The target is Maturase K from Clupeocephala, or possibly one domain of it.

Target sequence: MIALHHRCAAPPSPESTQSDSDQSHKVLSIHITRTAFFHLRNISRLRPSLSHSSTEILVHSFVTSRLEYCNALLTGLPAKLINRLQIIQNSAARIITRTKSSDHITPILTQLHWFPVQYRIHYKNLLLTYKALHHLAPSYLCDLLQDYSPSRTLRSTSAGLLTIPTSRLSTMGARAFSCSAPKLWNSLPPHIRQSDSITTFKSKLKTHLFKQAYSL

Starting binder sequence: MFKFSEAQKKLFELALEAAKSGSEDSIEKFEKIMFDFLEERIKKNKDDDEIDKIIKFFAYVQKYFFALLKAKTLGMSPEELKEFKELFFDD

A model of the two together, with the target as the first chain:
Amino acid sequence: MIALHHRCAAPPSPESTQSDSDQSHKVLSIHITRTAFFHLRNISRLRPSLSHSSTEILVHSFVTSRLEYCNALLTGLPAKLINRLQIIQNSAARIITRTKSSDHITPILTQLHWFPVQYRIHYKNLLLTYKALHHLAPSYLCDLLQDYSPSRTLRSTSAGLLTIPTSRLSTMGARAFSCSAPKLWNSLPPHIRQSDSITTFKSKLKTHLFKQAYSL
Amino acid sequence: MFKFSEAQKKLFELALEAAKSGSEDSIEKFEKIMFDFLEERIKKNKDDDEIDKIIKFFAYVQKYFFALLKAKTLGMSPEELKEFKELFFDD
Repeated sequence: MIALHHRCAAPPSPESTQSDSDQSHKVLSIHITRTAFFHLRNISRLRPSLSHSSTEILVHSFVTSRLEYCNALLTGLPAKLINRLQIIQNSAARIITRTKSSDHITPILTQLHWFPVQYRIHYKNLLLTYKALHHLAPSYLCDLLQDYSPSRTLRSTSAGLLTIPTSRLSTMGARAFSCSAPKLWNSLPPHIRQSDSITTFKSKLKTHLFKQAYSL
Repeated sequence: MFKFSEAQKKLFELALEAAKSGSEDSIEKFEKIMFDFLEERIKKNKDDDEIDKIIKFFAYVQKYFFALLKAKTLGMSPEELKEFKELFFDD
């Protein structure tokens, strides 16, 4: 089993940084799923002794918070891994709601107001992007995002777009964010990108992603 | 969350040690110890209010531990993690 300490080794040479970083993310995701299944089994065993509220707290802290690990950085994961994370989220939801495995999961996730895993990753990435663009994030992150400068004839329709970089930066988190954030951001409708407050942005974004996730 | 017993303080130290090591064995060992301790504390209590307090404490320990793991994985400085945590992990 691959260990998490691999991710915190001394900085590698520039030539090897990219491949080491990508493998570290994949290794960590596999470790996250093993640990999540371990906790799901244990929490399920304790469930009869717990209130609904305590179960929610326990599941969130021990299981679902792990699904949100580096959400902005998990864009582009293999479909098999996303599906495995989705199985974990489904099981967590059933433990909280005490529902049978034979019950359809979509109403349960909808009742809990949970995004499926892929959409949770997108939501966190887009929220961080908005914060960075509005100087609510460290300057290091703000500097990674570059406004798209189209020809003068296209500026009104392209307002708020971001440049998709062609090269990667040195740190794992910065590289993943600088590549994934512009792609997700530019896919948003302009009225969401141009929200005038973080509260408005969150509300519009949640509605947009929830409709996409559940075909509403 | 203001005053911690000696056992509670030891748990934070174990979390920090496991996160600093970063090895799979250290992390798995800590996760098992933490859950075994949680389960023991729940089984000793019959009062729902006390169980809720126990759950909240272990939820805090877990959040702390996983934040340390995220920092190590991302190679972030303590300052970067503090700001990044507010914007990236806790939302």

All structures and binding effects here are model predictions, and experiments could show something different.

Round 1 makes the change Lys70→Met in the binder's third helix, where the lysine lies against target Tyr69. Next to the parent sequence, here the starting binder, the variant is predicted to bind better, and the change is kept. Methionine retains the contact and the binder shifts: its Gln62 hydrogen-bonds to target His39, Thr73 reaches target Ser24, and Phe84 meets target Tyr69. An uncharged chain may suit the ring better, though the gain could come from the new pose.

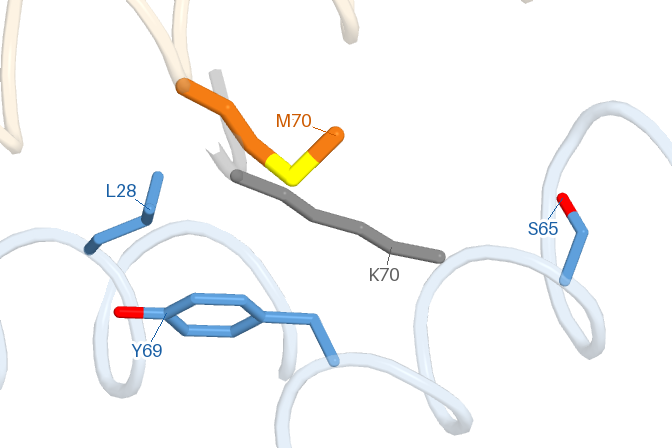
Lys70→Met near target Leu28, Ser65 and Tyr69, with the old side chain gray, the new one orange and target residues blue. Only one of the repeated predictions is pictured each time, with dashes for its possible hydrogen bonds; only those that persist from model to model count as bonds in the text.

Round 2 combines Gln62→Ser and Phe88→Leu. The glutamine hydrogen-bonds to target His39 and Arg66 and touches Phe62; the phenylalanine, in helix 4, rests on target Ala72 and Leu128. According to the prediction, the variant binds better than the parent sequence, and both changes carry forward. Ser62 gives up target His39, keeps Arg66 and Phe62, and bonds to the backbone of Ser61. Leu88 moves onto target Tyr69, preserving a backbone bond to Lys124. Smaller side chains may allow a closer fit, but neither can be credited alone.

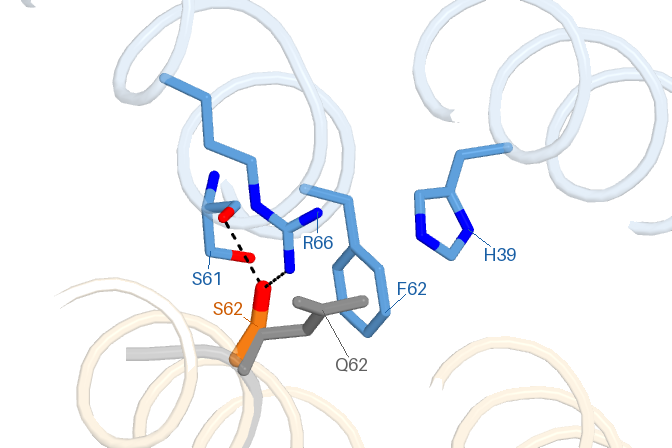
Gln62→Ser with target His39, Ser61, Phe62 and Arg66.

Round 3 tries Glu31→Val in helix 2. The glutamate hydrogen-bonds to target His31 and His39, touches Thr35 and forms a salt bridge with Arg66. Against the parent sequence, predicted binding is weaker. Valine retains only a contact with target His39, and binder Leu38 slips from target Leu58 to Leu46. Despite a new salt bridge from binder Asp36 to target Arg45, losing the carboxylate's polar network probably costs too much.

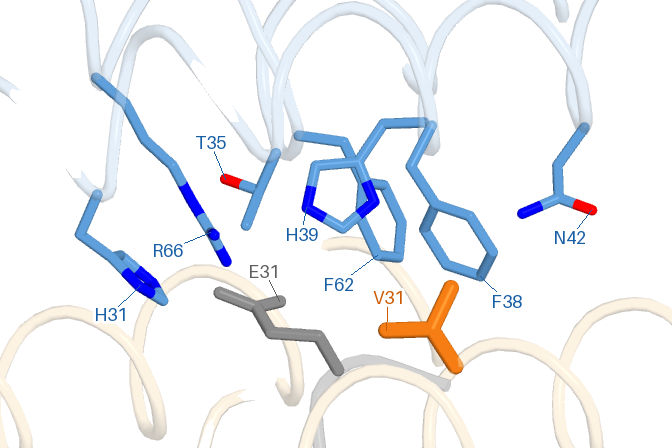
Glu31→Val with target His31, Thr35, His39 and Arg66.

Round 4 pairs Asp52→Glu with Leu88→His. The aspartate grazes target Ser54 and Ile57, while the leucine sits against target Tyr69. The computed outcome is a complex about as stable as before, so the parent sequence stays. Glu52 remains peripheral, and His88 occupies the old phenylalanine site at target Ala72 and Leu128. Its backbone bond to target Lys124 survives, which may help explain the tolerance.

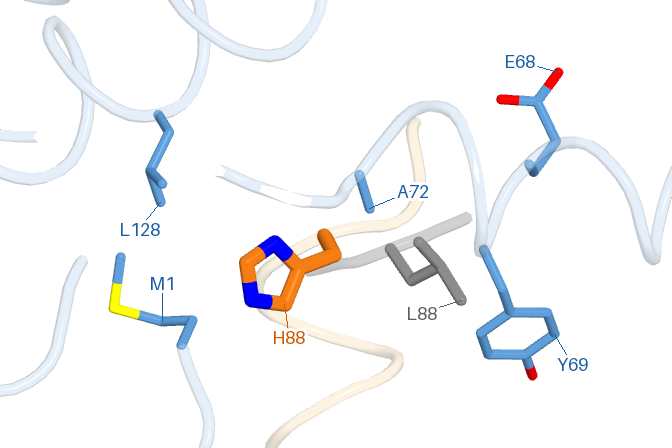
Leu88→His with target Glu68, Tyr69, Ala72 and Leu128.

Round 5 tests Lys63→Asp in helix 3, where the lysine leans on target Ser61. Next to the parent sequence, the variant is expected to bind about equally well, and it is not kept. Aspartate hydrogen-bonds to the same serine, while binder Thr73 loses target Ser24. Charge appears to matter little here.

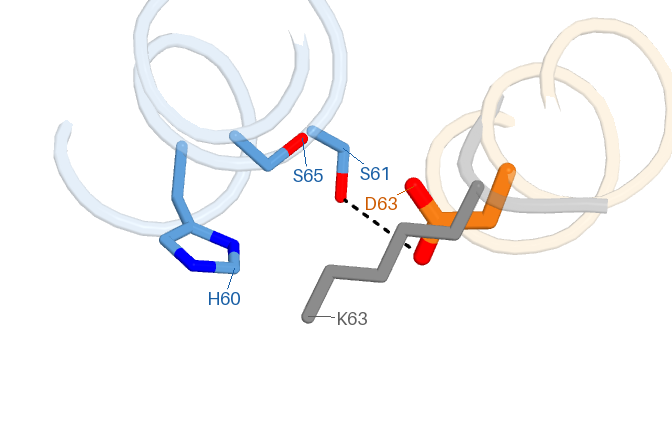
Lys63→Asp with target His60, Ser61 and Ser65.

Round 6 introduces Leu74→Tyr, replacing a side chain that only brushes target His25. The prediction has this variant binding much like the parent sequence, which stands. Tyrosine hydrogen-bonds to target His25 and also covers Leu28 and Leu73. The contacts do not explain why this brings no gain.

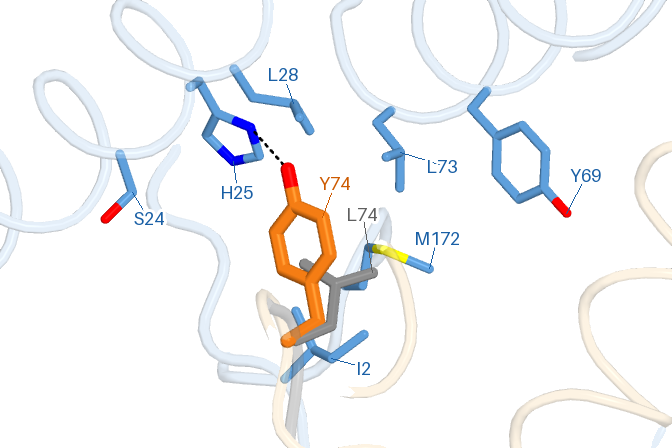
Leu74→Tyr with target His25, Leu28 and Leu73.

Round 7 makes Glu31→Ser and Glu80→Tyr. Glu31 links target His31, His39 and Arg66, whereas Glu80, in helix 4, has no consistent partner. Compared with the parent sequence, modelled binding is far weaker. Serine only skims target Phe38, His39 and Phe62, Tyr80 finds no lasting contact, and binder Leu38 again leaves target Leu58. Given the valine result, the lost glutamate network is the likelier cause, although the tyrosine may contribute.

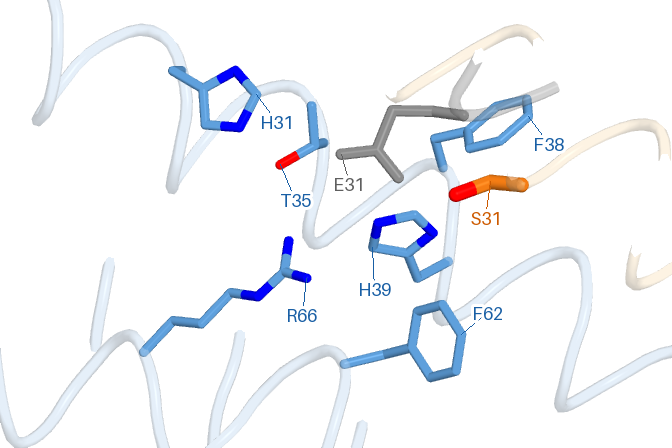
Glu31→Ser with target His31, Phe38, His39, Phe62 and Arg66.

Round 8 joins Thr73→Ser and Leu87→Asn. The threonine touches target Ser24 and Leu28, and the leucine nestles among target Leu128, Ala137 and Pro138. The pair leaves the predicted stability of the complex essentially unchanged and is set aside. Ser73 hydrogen-bonds to target His25, Asn87 to target Lys131, and binder Asp91 to target His60. These polar contacts may roughly repay the lost packing.

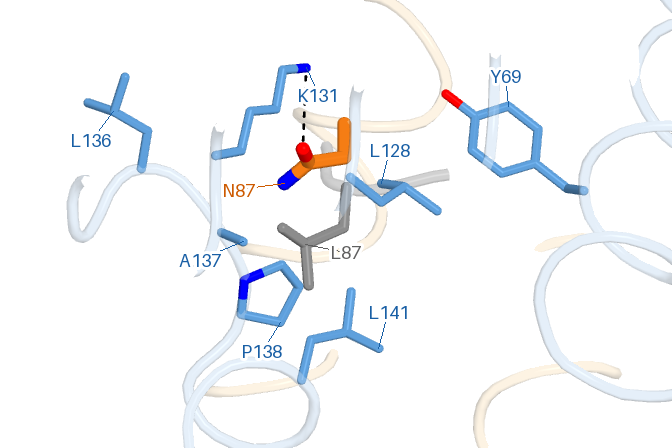
Leu87→Asn with target Leu128, Lys131, Ala137 and Pro138.

Round 9 tries Leu74→Phe, again replacing the leucine that lightly meets target His25. Beside the parent sequence, the variant is predicted to bind about as well, and leucine stays. The ring reaches target His25, Leu28 and Leu73, while binder Thr73 loses target Ser24. With or without a hydroxyl, an aromatic side chain seems to add little here.

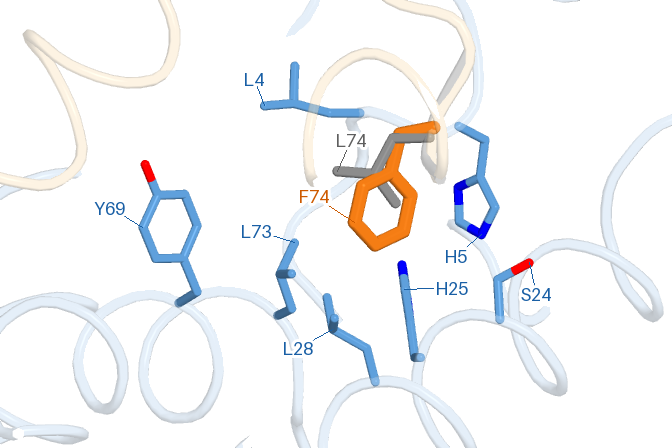
Leu74→Phe with target His25, Leu28 and Leu73.

Round 10 combines Lys32→Met and Phe35→Trp in helix 2. The lysine lies on target Phe38, and the phenylalanine sits among target Asn42, Ile43, Leu46 and Phe62. According to the prediction, the variant binds no differently from the parent sequence, so neither change is adopted. Met32 keeps the lysine's contact. Trp35 retains its predecessor's partners, adds target Phe38 and hydrogen-bonds to His39, but binder Glu31 loses target Thr35. The site apparently has room for a larger ring without rewarding it.

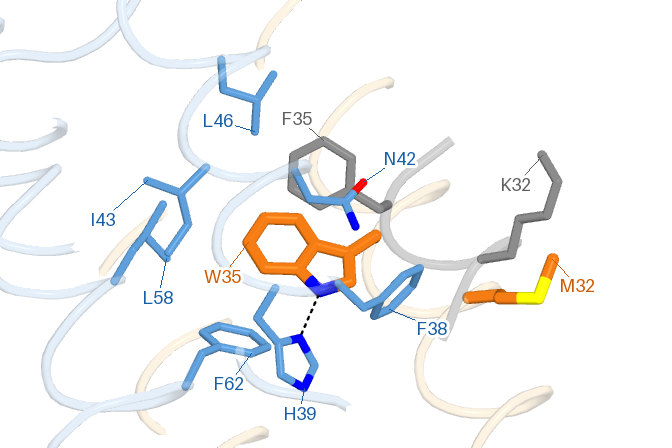
Phe35→Trp and Lys32→Met with target Phe38, His39, Ile43, Leu46 and Phe62.

Round 11 makes Ile51→Met and Phe66→Pro in helix 3. The isoleucine grazes target Ser49 and Leu50, and the phenylalanine contacts target Ile32, Arg66 and Tyr69. Relative to the parent sequence, computed binding is weaker. Met51 stays marginal, Pro66 no longer reaches target Ile32, and binder Phe35 loses target Phe62. Proline is the more plausible cause, since it removes a large ring and tends to distort helices, but it is not tested alone.

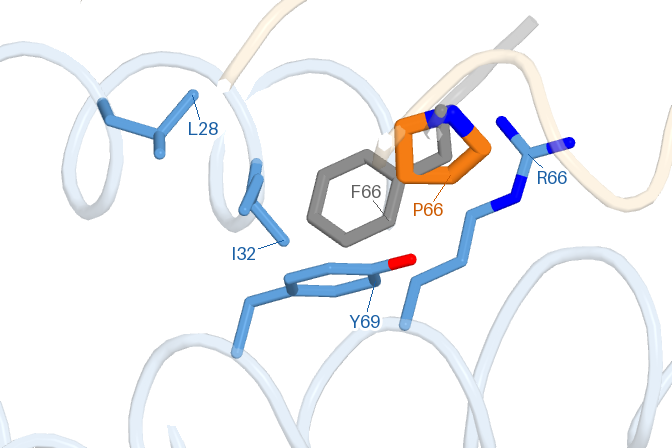
Phe66→Pro with target Ile32, Arg66 and Tyr69.

Round 12 tests Lys63→Thr, replacing the lysine that rests on target Ser61. The modelled complex is about as stable as before, and the parent sequence is retained. Threonine hardly reaches the serine, while binder Phe66 picks up target Leu28. Like aspartate, it suggests that little depends on this side chain.

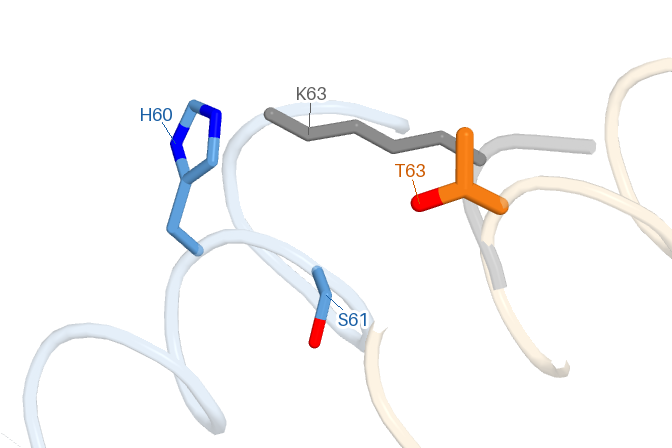
Lys63→Thr with target His60 and Ser61.

Round 13 introduces Glu31→Pro, replacing the glutamate bonded to target His31, His39 and Arg66. Next to the parent sequence, the variant is predicted to bind worse. Proline touches only target His39, and binder Ile27, Phe35 and Leu38 lose target His31, Leu46 and Leu58, respectively. Helix strain may play a part, but the missing carboxylate is the explanation shared with valine and serine.

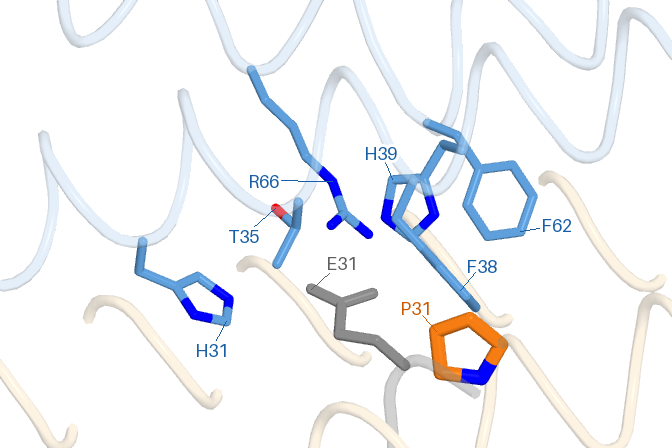
Glu31→Pro with target His31, Thr35, His39 and Arg66.

Round 14 pairs Phe35→Trp with Leu38→Phe. Phe35 contacts target Asn42, Ile43, Leu46 and Phe62, and Leu38 meets target Leu58. The prediction puts binding level with the parent sequence, which remains in place. Trp35 again hydrogen-bonds to target His39 but cedes Leu46 to the binder's new Phe38, which also holds target Leu58. The larger rings seem mainly to redistribute coverage of the same hydrophobic surface.

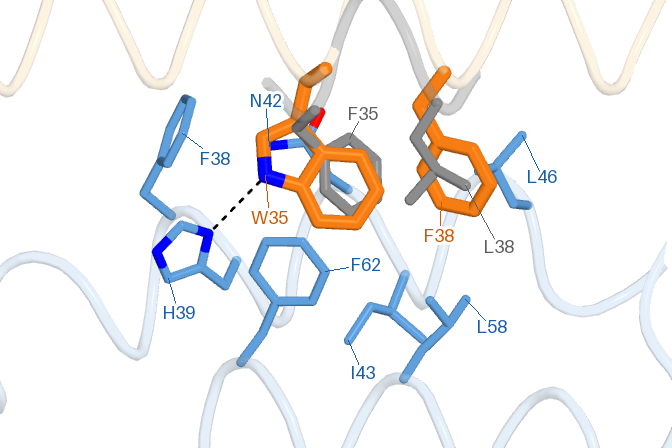
Phe35→Trp and Leu38→Phe with target His39, Ile43, Leu46, Leu58 and Phe62.

Round 15 tries Glu80→Leu, where the glutamate has no regular contact with the target. Against the parent sequence, expected binding is equivalent, and the change is dropped. Leucine reaches target Tyr140, probably too peripheral a contact to matter. The glutamate looks dispensable, which supports blaming position 31 in round 7.

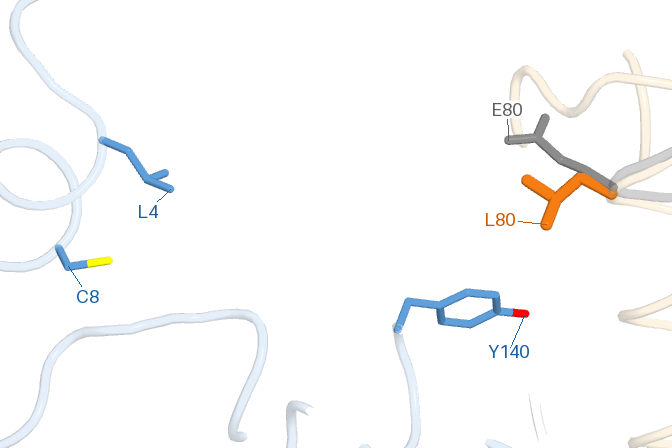
Glu80→Leu with target Leu4, Cys8 and Tyr140.

Round 16 makes Phe58→Tyr in helix 3, where the ring just brushes target Phe62. The change leaves the predicted complex about as stable and is not carried forward. Tyrosine makes the same slight contact, so its hydroxyl apparently finds no useful partner.

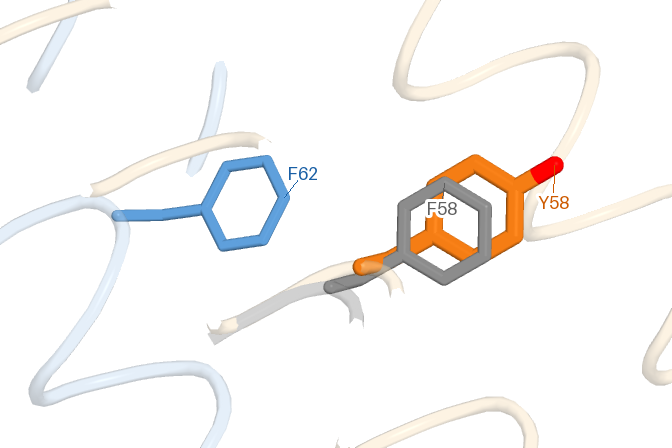
Phe58→Tyr with target Phe62.

Round 17 combines Ile55→Tyr and Phe66→Tyr in helix 3. The isoleucine fits against target Ser54, Ile57 and Leu58, and the phenylalanine against target Ile32, Arg66 and Tyr69. Next to the parent sequence, the variant is predicted to bind far worse. It cannot be placed reliably on the target, so its contacts are unknown. A bulky ring at 55 could crowd the interface, or a hydroxyl at 66 could be buried without a partner; the round cannot separate these possibilities.

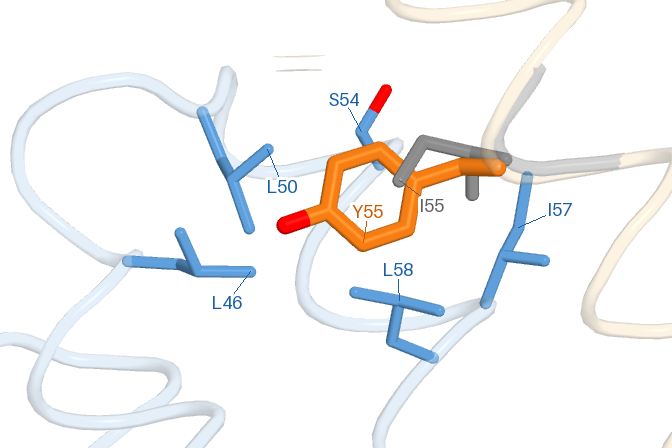
Ile55→Tyr, overlaid on the parent's pose, with target Ser54, Ile57 and Leu58.

Round 18 joins Phe58→Met and Leu88→Arg. The phenylalanine skims target Phe62, and the leucine lies against target Tyr69 with its backbone bonded to Lys124. According to the prediction, the variant binds worse than the parent sequence. Met58 settles onto target Phe62, but Arg88 only grazes target Glu68 and loses the backbone bond. The pose shifts, and binder Leu38 leaves target Leu58. A long, charged side chain may fit poorly where phenylalanine, leucine and histidine all preserve that bond, though the methionine could share responsibility.

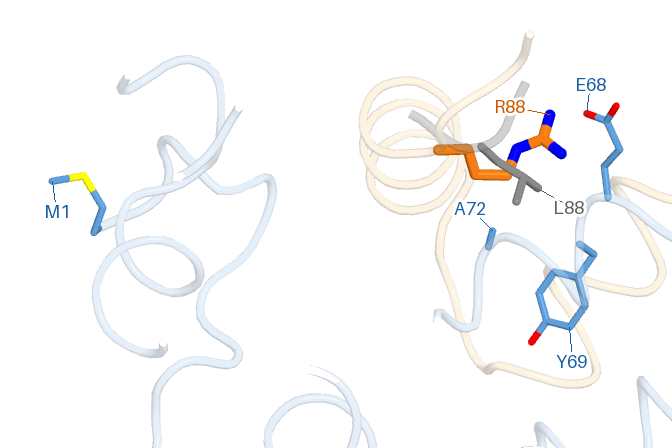
Leu88→Arg with target Glu68, Tyr69 and Ala72.

The best design is the one from round 2, carrying Lys70→Met, Gln62→Ser and Phe88→Leu. Its interface is modelled with confidence, and it is predicted to bind far better than the starting binder.

Final binder sequence: MFKFSEAQKKLFELALEAAKSGSEDSIEKFEKIMFDFLEERIKKNKDDDEIDKIIKFFAYVSKYFFALLMAKTLGMSPEELKEFKELLFDD

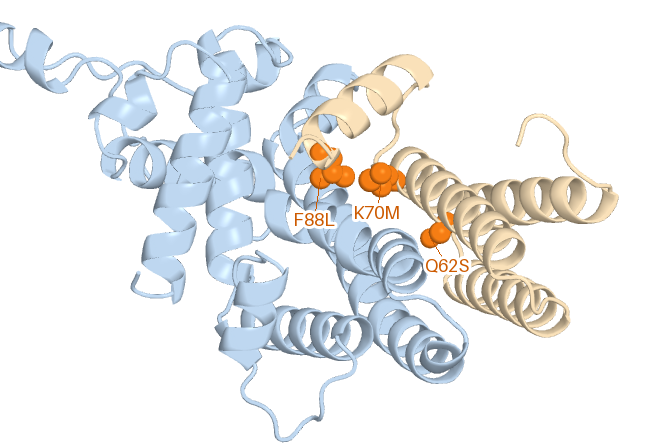
The whole final complex, with the target pale blue, the binder pale orange and side chains that differ from the start as orange spheres.

Above all, the predictions favor glutamate at binder position 31, facing target His31, His39 and Arg66. Around it, they favor hydrophobic side chains at 35 and 38, covering target Ile43, Leu46, Leu58 and Phe62, with larger rings tolerated. Ile55 and Phe66 are best preserved, although their evidence comes from paired changes. Methionine is favored over lysine at 70, as is a small polar residue at 62 together with leucine at 88. Binder Glu24, Glu28, Glu39, Asp90 and Asp91 form modelled salt bridges with the target's arginines and lysines, but their importance is untested.

Positions 63, 74 and 80 accept substitutions without predicted gain, so extra contacts alone are a poor guide. The predictions argue against replacing Glu31 and, less certainly, against proline at 66, tyrosines at both 55 and 66, and arginine at 88 with methionine at 58. They also favor keeping binder Leu38 on target Leu58, a contact lost only in variants predicted to bind more weakly.